# Side-chain substitutions in a minibinder against ribonuclease P protein

The target is the protein component of ribonuclease P from Bacteroidales.

Target sequence: MGIYTLCKAERLNSKIQIGKMFGGGVSKSFSIFPIRVVYMPVEQGEVAASILVSVSKRRFKRAVKRNRVKRQIREAYRKNKELLIGELQRREQRLAIAFIYLSDELIATAELEEKMKIALARISEKLSS

Starting binder: NKELIKRIKYMRDNLDEIFEPIMYGVIQRAYEKGVISEKEMKEYYDEVEESEDNYEKVLNELLKLAKEKFAEEGGEESN

Folding the sequences together gives this model.
Amino acid sequence: MGIYTLCKAERLNSKIQIGKMFGGGVSKSFSIFPIRVVYMPVEQGEVAASILVSVSKRRFKRAVKRNRVKRQIREAYRKNKELLIGELQRREQRLAIAFIYLSDELIATAELEEKMKIALARISEKLSS
Amino acid sequence: NKELIKRIKYMRDNLDEIFEPIMYGVIQRAYEKGVISEKEMKEYYDEVEESEDNYEKVLNELLKLAKEKFAEEGGEESN
Repeated sequence: MGIYTLCKAERLNSKIQIGKMFGGGVSKSFSIFPIRVVYMPVEQGEVAASILVSVSKRRFKRAVKRNRVKRQIREAYRKNKELLIGELQRREQRLAIAFIYLSDELIATAELEEKMKIALARISEKLSS
Repeated sequence: NKELIKRIKYMRDNLDEIFEPIMYGVIQRAYEKGVISEKEMKEYYDEVEESEDNYEKVLNELLKLAKEKFAEEGGEESN
């Protein structure tokens, strides 16, 4: 079967990469509540950034709520990712990024989008340092 | 190895804060410290992917193995 679509290439699903991200020593992190951001450089990939979104079962027992939050985060990223992608392309850098939801409560979509903009700008600023 | 043991104990004591990527992280760290093999790492990854019900079991197994590894190297005992 053929090549992965662009949407698939933007998904971070390698357990080895995820293990490295969360094993320590190679990733950086910060929080823009209710989102924790973890990111690390990667050497290979078809896209400048690949993402995963995590919402713990312990935060929301019902899958409907977890899936709602995941959708909100992915959509906020999709709409605003150019705040970061251009900088990565200029630097010829690639990132693996994780967005982790830290709240027990749902958030309004507009508020989440504002937090995502701040998060993406923050990553971009840290690349310039 | 003391930092790995402390991390595992913290995770076990705070299971409500644990999610799948965090489990992959501690498993990877155990592999990097020589506590488990690459084959064992992949098997633990599969257990974690299968169910959150496996998290405590995996943490307990990693803790035991880390304590054994550290004791063989003359390190401090851990509870």

All structures and binding effects described here come from computation rather than measurement.

## D16→T + Y24→R + Y45→H

The D16→T + Y24→R + Y45→H mutant is likely to bind far less avidly than the starting binder. Originally, binder D16 lies against target R58, Y24 against target K15 and I18, and Y45 against K15. The mutant cannot be placed reliably on the target. An arginine beside K15 may be repelled, but the three effects cannot be separated. The starting binder remains the working design.

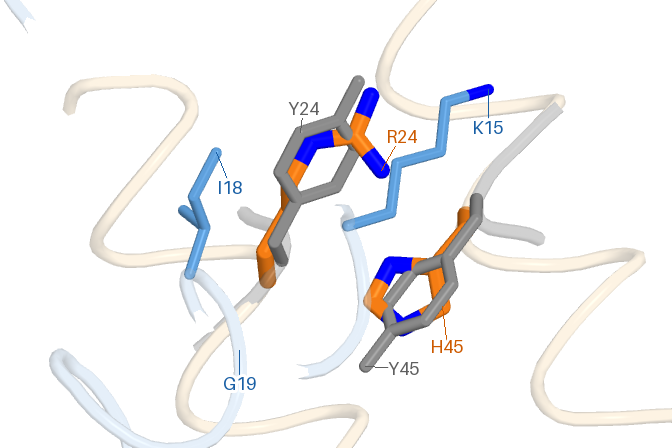
Y24→R and Y45→H near target K15, I18 and G19, with old side chains in gray, new ones in orange and target residues in blue. Dashes in these pictures mark polar contacts in a single prediction; only those that persist from model to model count as bonds in the text.

## E49→I

Against the target, E49→I is predicted to make for a much worse binder. E49, in the binder's third helix, forms a salt bridge with target K15. Isoleucine has no charge to offer that lysine, which probably explains why no dependable complex emerges. Glutamate stays.

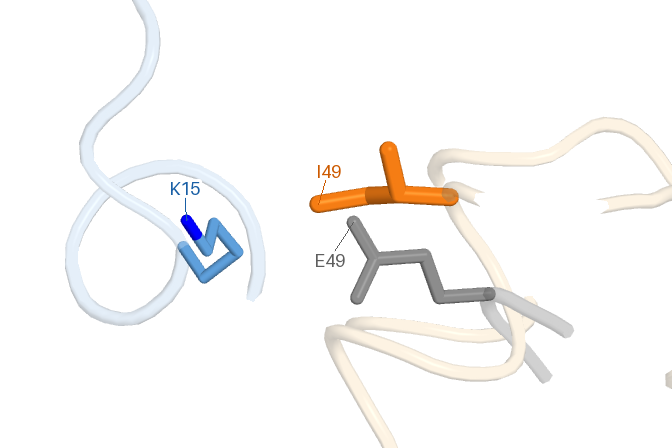
E49→I beside target K15.

## Q28→Y

The binder with Q28→Y is expected to outbind the working design. In the binder's second helix, Q28 rests against target G19 and K20. Tyrosine keeps both contacts and also reaches target G24. Glycines leave the backbone exposed, and a flat ring plausibly covers such a surface better than glutamine does. Y28 is carried forward.

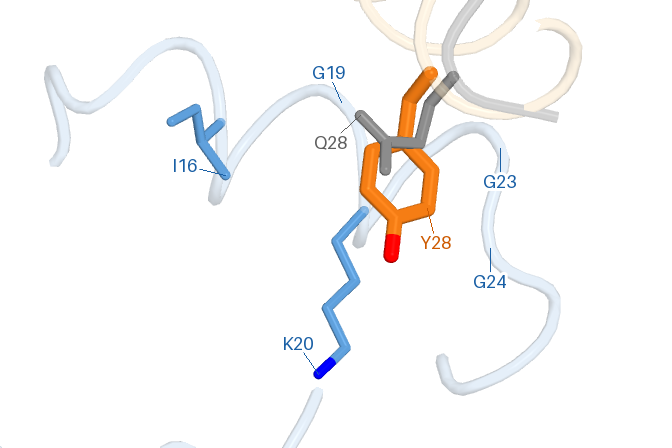
Q28→Y with target I16, G19, K20, G23 and G24.

## Y24→L + E38→K + E49→D

With Y24→L + E38→K + E49→D, the binder's predicted affinity holds roughly steady. Binder L24 still meets target K15 and I18, and D49 preserves the salt bridge to K15. Position 38, previously without a lasting contact, now grazes target I16, while binder E52 gains a hydrogen bond to the backbone of target K57. Keeping a hydrophobic group at 24 and an acid at 49 appears sufficient in this combination. The working design is unchanged.

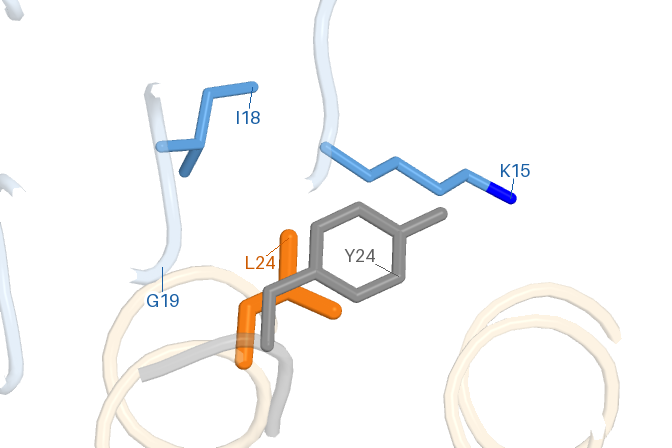
Y24→L beside target K15, I18 and G19.

## K39→R

It would seem that K39→R leaves computed affinity about where it was. Neither lysine nor arginine at this position in the binder's third helix makes a persistent target contact. The charge is also conserved, so the target presumably sees little difference. The substitution is not kept.

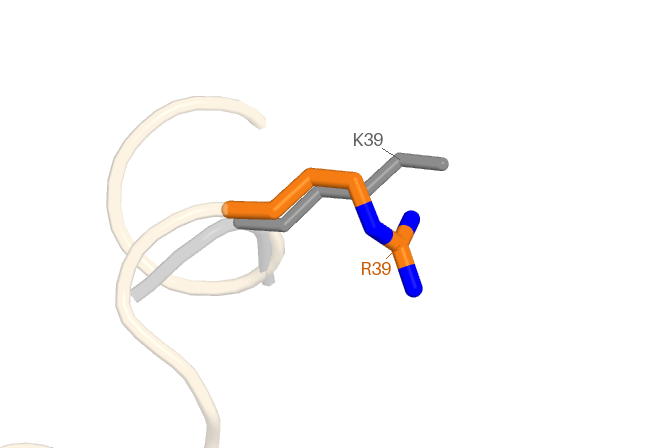
K39→R, with no target residue near enough to be drawn.

## E52→Q

With E52→Q, predicted binding goes down sharply. E52, in the binder's fourth helix, lies against target K57, whereas the mutant has no trustworthy bound arrangement. Glutamine is similar in size but neutral. A lost attraction to the lysine may contribute, although the contact alone does not establish that this position needs a charge. E52 stays.

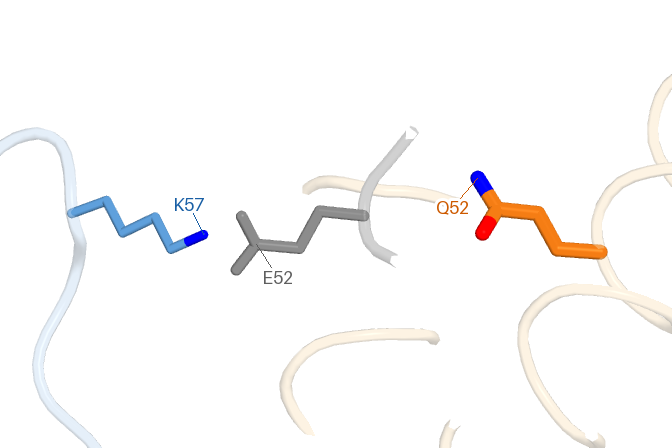
E52→Q near target K57, with the mutant overlaid on the earlier design's pose.

## F19→L + E32→K + E52→K

The F19→L + E32→K + E52→K mutant is predicted to bind much less avidly than the working design. Before the change, binder loop residue F19 contacts target S54 and I100, E32 skims target G23 and G24, and E52 meets target K57. Afterward, the binder's placement is uncertain. Two acid-to-lysine swaps may suit this positively charged site poorly, but the smaller side chain at 19 could also matter. None is retained.

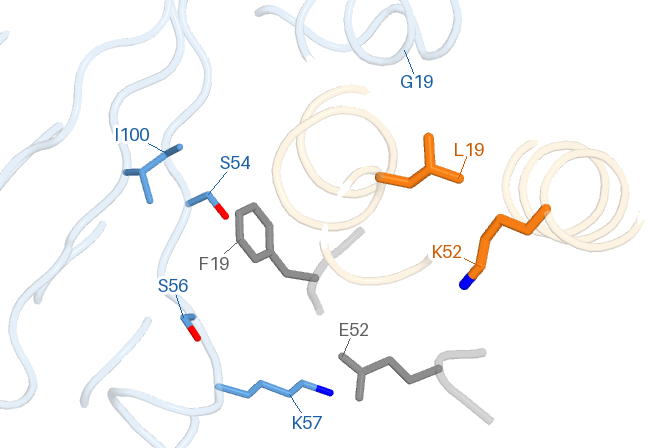
F19→L and E52→K superimposed on the earlier pose, near target S54, S56, K57 and I100.

## E17→D

E17→D makes for an essentially unchanged binder in the predictions. Binder loop residue E17 only brushes target R58, while aspartate forms a salt bridge with it. Binder R29 also gains a hydrogen bond to the backbone of target G23. The added contacts bring no clear benefit, perhaps because exposed polar groups must give up water to pair. The working design keeps E17.

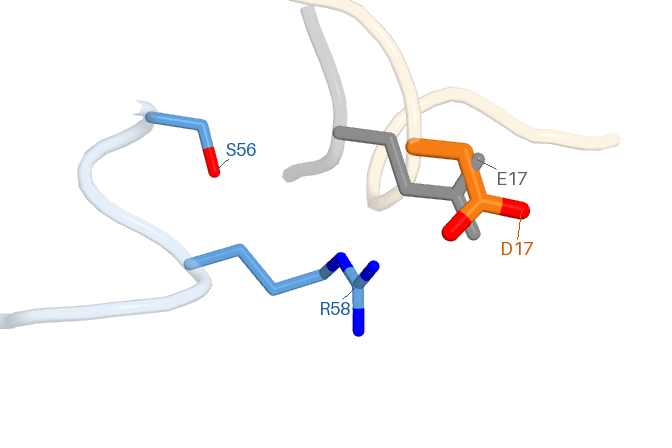
E17→D with target S56 and R58.

## E17→W + G25→I + Y45→L

The binder with E17→W + G25→I + Y45→L is expected to underperform the working design by a wide margin. Binder E17 lightly contacts target R58, G25 sits just against target G19, F22 and G23, and Y45 leans on target K15 and I16. No reliable complex is obtained for the mutant. Isoleucine may crowd the close approach that glycine permits, though its effect is not isolated. All three are set aside.

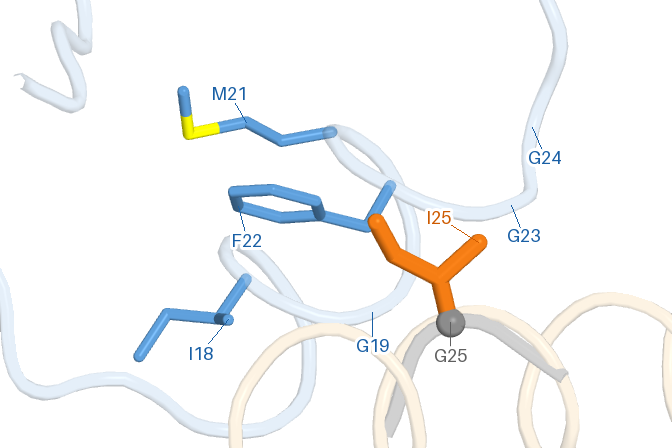
G25→I laid onto the earlier pose, facing target residues including G19, F22 and G23.

## P21→L

When the binder is modified through P21→L, its computed affinity falls steeply. P21, early in the binder's second helix, nestles against target I18 and F22. Leucine is hydrophobic too, yet the mutant finds no well-defined position on the target. Proline's compact ring or its restraint on the backbone may be what matters, and it stays.

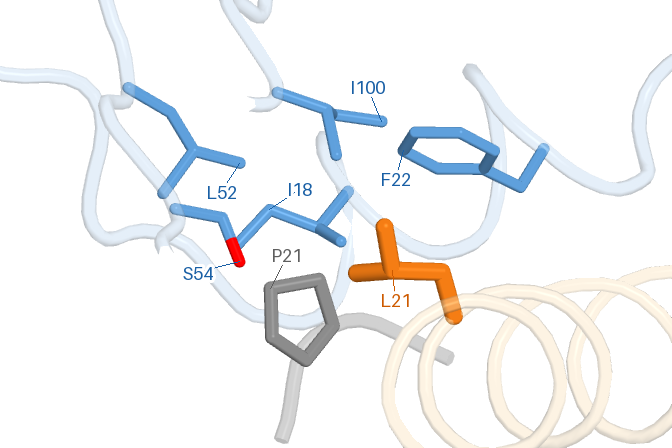
P21→L among target I18, F22, L52, S54 and I100.

## P21→D

P21→D appears to leave predicted affinity far lower. Aspartate retains proline's contacts with target I18 and F22 and adds a hydrogen bond to target S54, while binder Y28 loses touch with target G24. One hydrogen bond probably cannot repay the loss of proline's shape and the placement of a charge against hydrophobic residues. Proline is again retained.

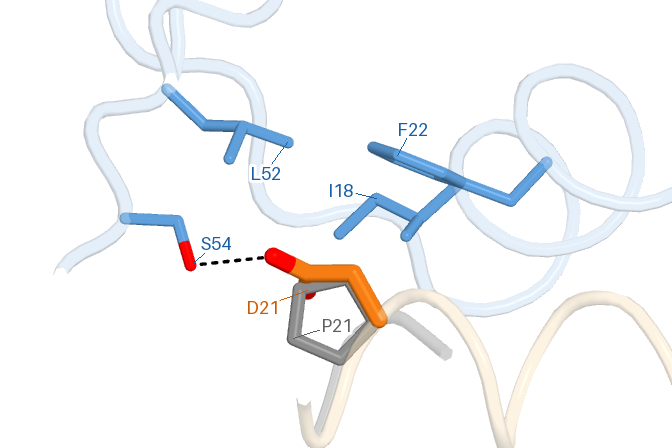
P21→D with target I18, F22, L52 and S54.

## Y24→N

What happens to modelled binding with Y24→N is that it drops a long way. Y24, in the binder's second helix, lies along target K15 and I18, and with asparagine there the complex is no longer convincingly defined. A short polar amide is probably a poor cover for isoleucine and the hydrocarbon stem of lysine. The substitution is dropped.

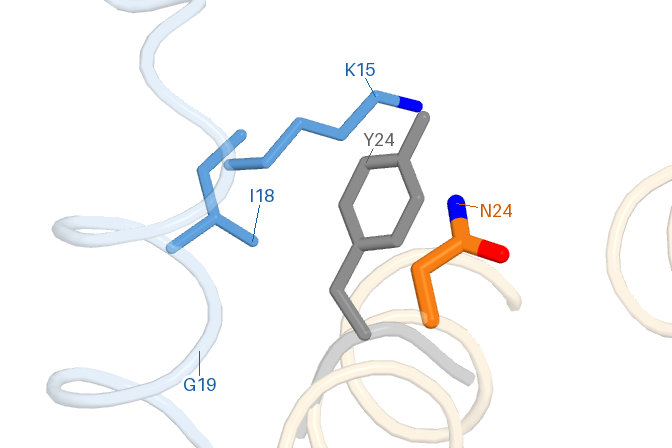
Y24→N near target K15, I18 and G19.

## Y24→I

The Y24→I mutant is expected to bind far less avidly than the working design. Isoleucine still contacts target K15 and I18, but binder P21 loses target I18 and binder Y28 loses target G24. Since leucine is tolerated here in a combined mutant, shape seems to matter alongside hydrophobicity: branching next to the backbone may disturb the neighbouring fit. Y24 stays.

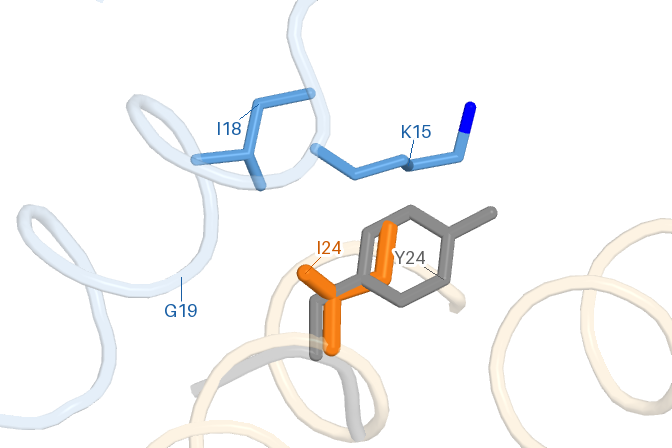
Y24→I facing target K15, I18 and G19.

## I22→L + G25→L + Y45→S

Against the target, I22→L + G25→L + Y45→S makes for a far worse predicted binder. In the working design, binder I22 grazes target F22, G25 lies close to target G19, F22 and G23, and Y45 covers target K15 and I16. The mutant cannot be positioned with any certainty. Crowding at 25 is again plausible, but both mutants that enlarge it also change 45, so the cause stays open. None is carried forward.

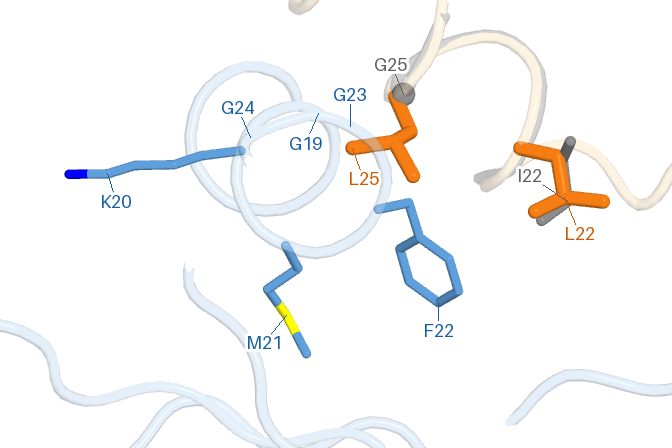
G25→L and I22→L overlaid on the earlier pose, beside target G19 through G24.

## Y45→E

The binder with Y45→E is predicted to underperform the working design. Glutamate keeps tyrosine's contact with target K15 but loses target I16. Elsewhere, binder F19 gains contact with target F22, and binder R29 hydrogen-bonds to the backbone of target G23. An acid beside a lysine looks attractive, yet no salt bridge forms, and nonpolar coverage of I16 is probably worth more. The working design stands.

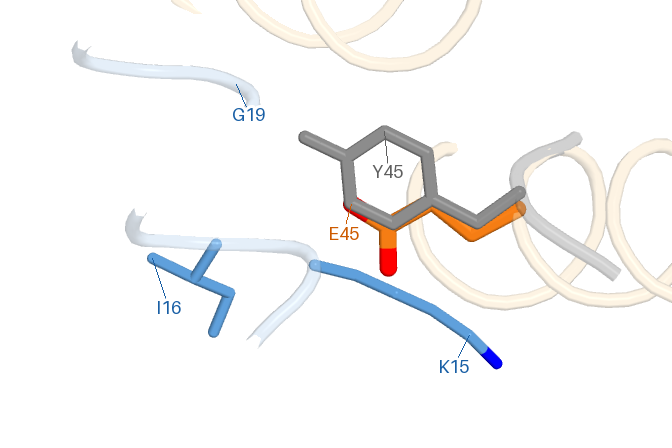
Y45→E beside target K15, I16 and G19.

## E17→K + Y24→F + E52→P

Modified through E17→K + Y24→F + E52→P, the binder holds about steady in computed affinity. Binder K17 gives up a slight contact with target R58, F24 keeps target K15 and I18, and P52 meets target R58 as well as K57. Binder F19 gains target V55 and Y101, binder Y45 hydrogen-bonds to the K15 backbone, and binder P21 loses I18.

In this combination, both the hydroxyl at 24 and the charge at 52 seem dispensable, so charge alone is an incomplete explanation for E52→Q. The set is not adopted.

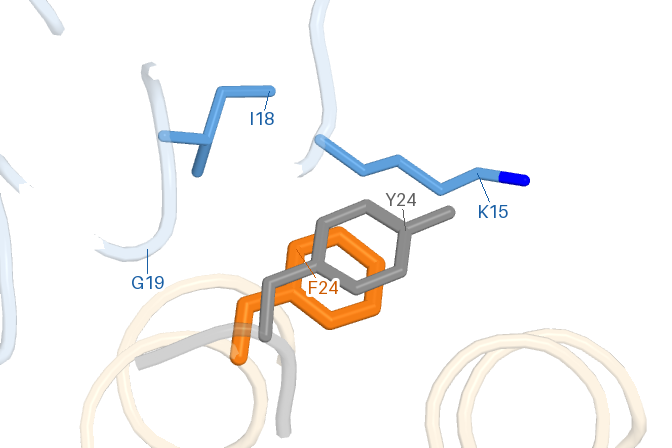
Y24→F with target K15, I18 and G19.

## Y45→M

It would seem that Y45→M leaves predicted affinity higher. Methionine, in the binder's third helix, contacts target K15 and I16 just as tyrosine does, and binder Y28 and M41 now reach I16 too. A slimmer, flexible hydrophobic chain may let its neighbours close around that isoleucine. M45 joins Y28 in the working design.

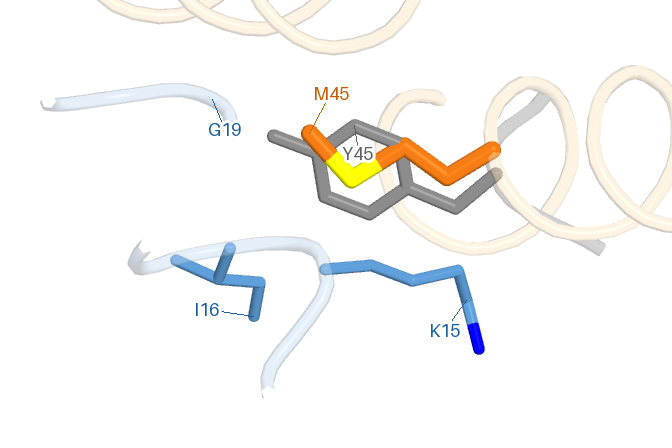
Y45→M near target K15, I16 and G19.

## I18→F + F19→D + I22→F

With I18→F + F19→D + I22→F, predicted binding goes up by a large margin. Binder I18 and I22 have no lasting target contacts, whereas the new F18 brushes target S56 and the binder's new F22 settles against the target's F22. Binder position 19 trades contacts with target S56 and I100 for hydrogen bonds to target S54 and the backbone of V55.

Nearby, binder N14 gains a hydrogen bond to target R58, and binder D16 pairs backbone to backbone with target K57. Binder Y28 no longer rests on target I16, nor E52 on K57. The gain may come from a better hydrogen-bonded loop beside a new aromatic contact, but no single substitution can be credited. All three are carried forward.

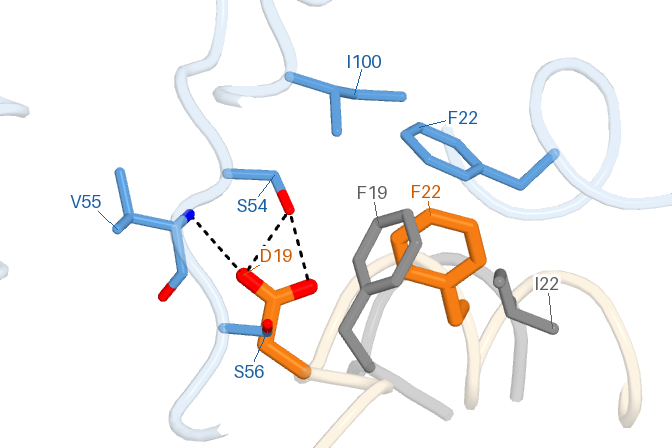
F19→D and I22→F with target F22, S54, V55, S56 and I100.

## N14→S + E17→Y + E56→L

The N14→S + E17→Y + E56→L mutant is expected to bind about as well as the working design. Binder S14 loses the hydrogen bond to target R58, and Y17 replaces a salt bridge to that arginine with a hydrogen bond. Binder position 56 makes no stable contact either way. Binder R29 gains target G23, but D16 loses its R58 salt bridge and its packing against target K57, and D19 its bond to target V55. These losses do not explain the level outcome. The substitutions are not kept.

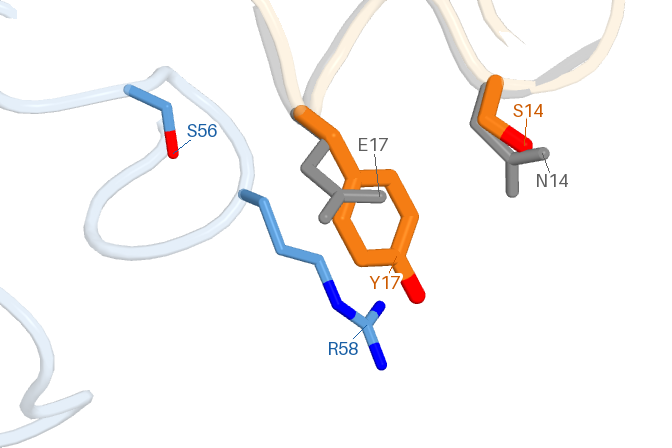
E17→Y and N14→S near target S56 and R58.

## The final design and what the target wants

The best design overall carries I18→F + F19→D + I22→F + Q28→Y + Y45→M. It is predicted to bind far better than the starting binder, and its interface is modelled with confidence.

Final sequence: NKELIKRIKYMRDNLDEFDEPFMYGVIYRAYEKGVISEKEMKEYMDEVEESEDNYEKVLNELLKLAKEKFAEEGGEESN

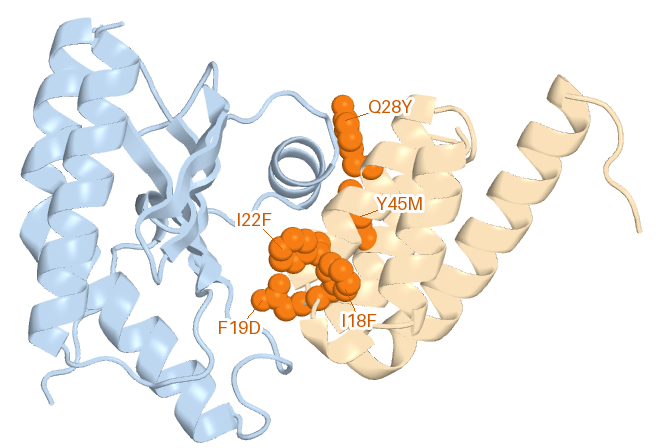
The whole final complex, with the target in pale blue, the binder in pale orange and side chains that differ from the start as orange spheres.

Against the target's helix, the predictions favor closely fitted hydrophobic side chains. These are proline at binder position 21 for target I18, F22 and L52, tyrosine at 28 over target G19, K20 and G24, and methionines at 41 and 45 around target I16. Binder position 24 suits tyrosine, with phenylalanine or leucine tolerated in combinations. Acids at binder 46 and 49 pair with target K15.

Along target S54 to R58, the predictions favor a polar binder loop: D19 for hydrogen bonds to S54 and V55, and N14, D16 and E17 around R58. The benefit of D19 is seen only together with phenylalanines at binder 18 and 22, the latter meeting target F22. Binder E52 pairs with target K57, although proline is tolerated there in one combination.

On the binder, the predictions argue against leucine or aspartate at 21, asparagine or isoleucine at 24, glutamate at 45, isoleucine in place of the acid at 49, and glutamine at 52. Bulk at 25 and positive charges facing target K15 or K57 also look unfavorable, though that evidence comes only from combined substitutions.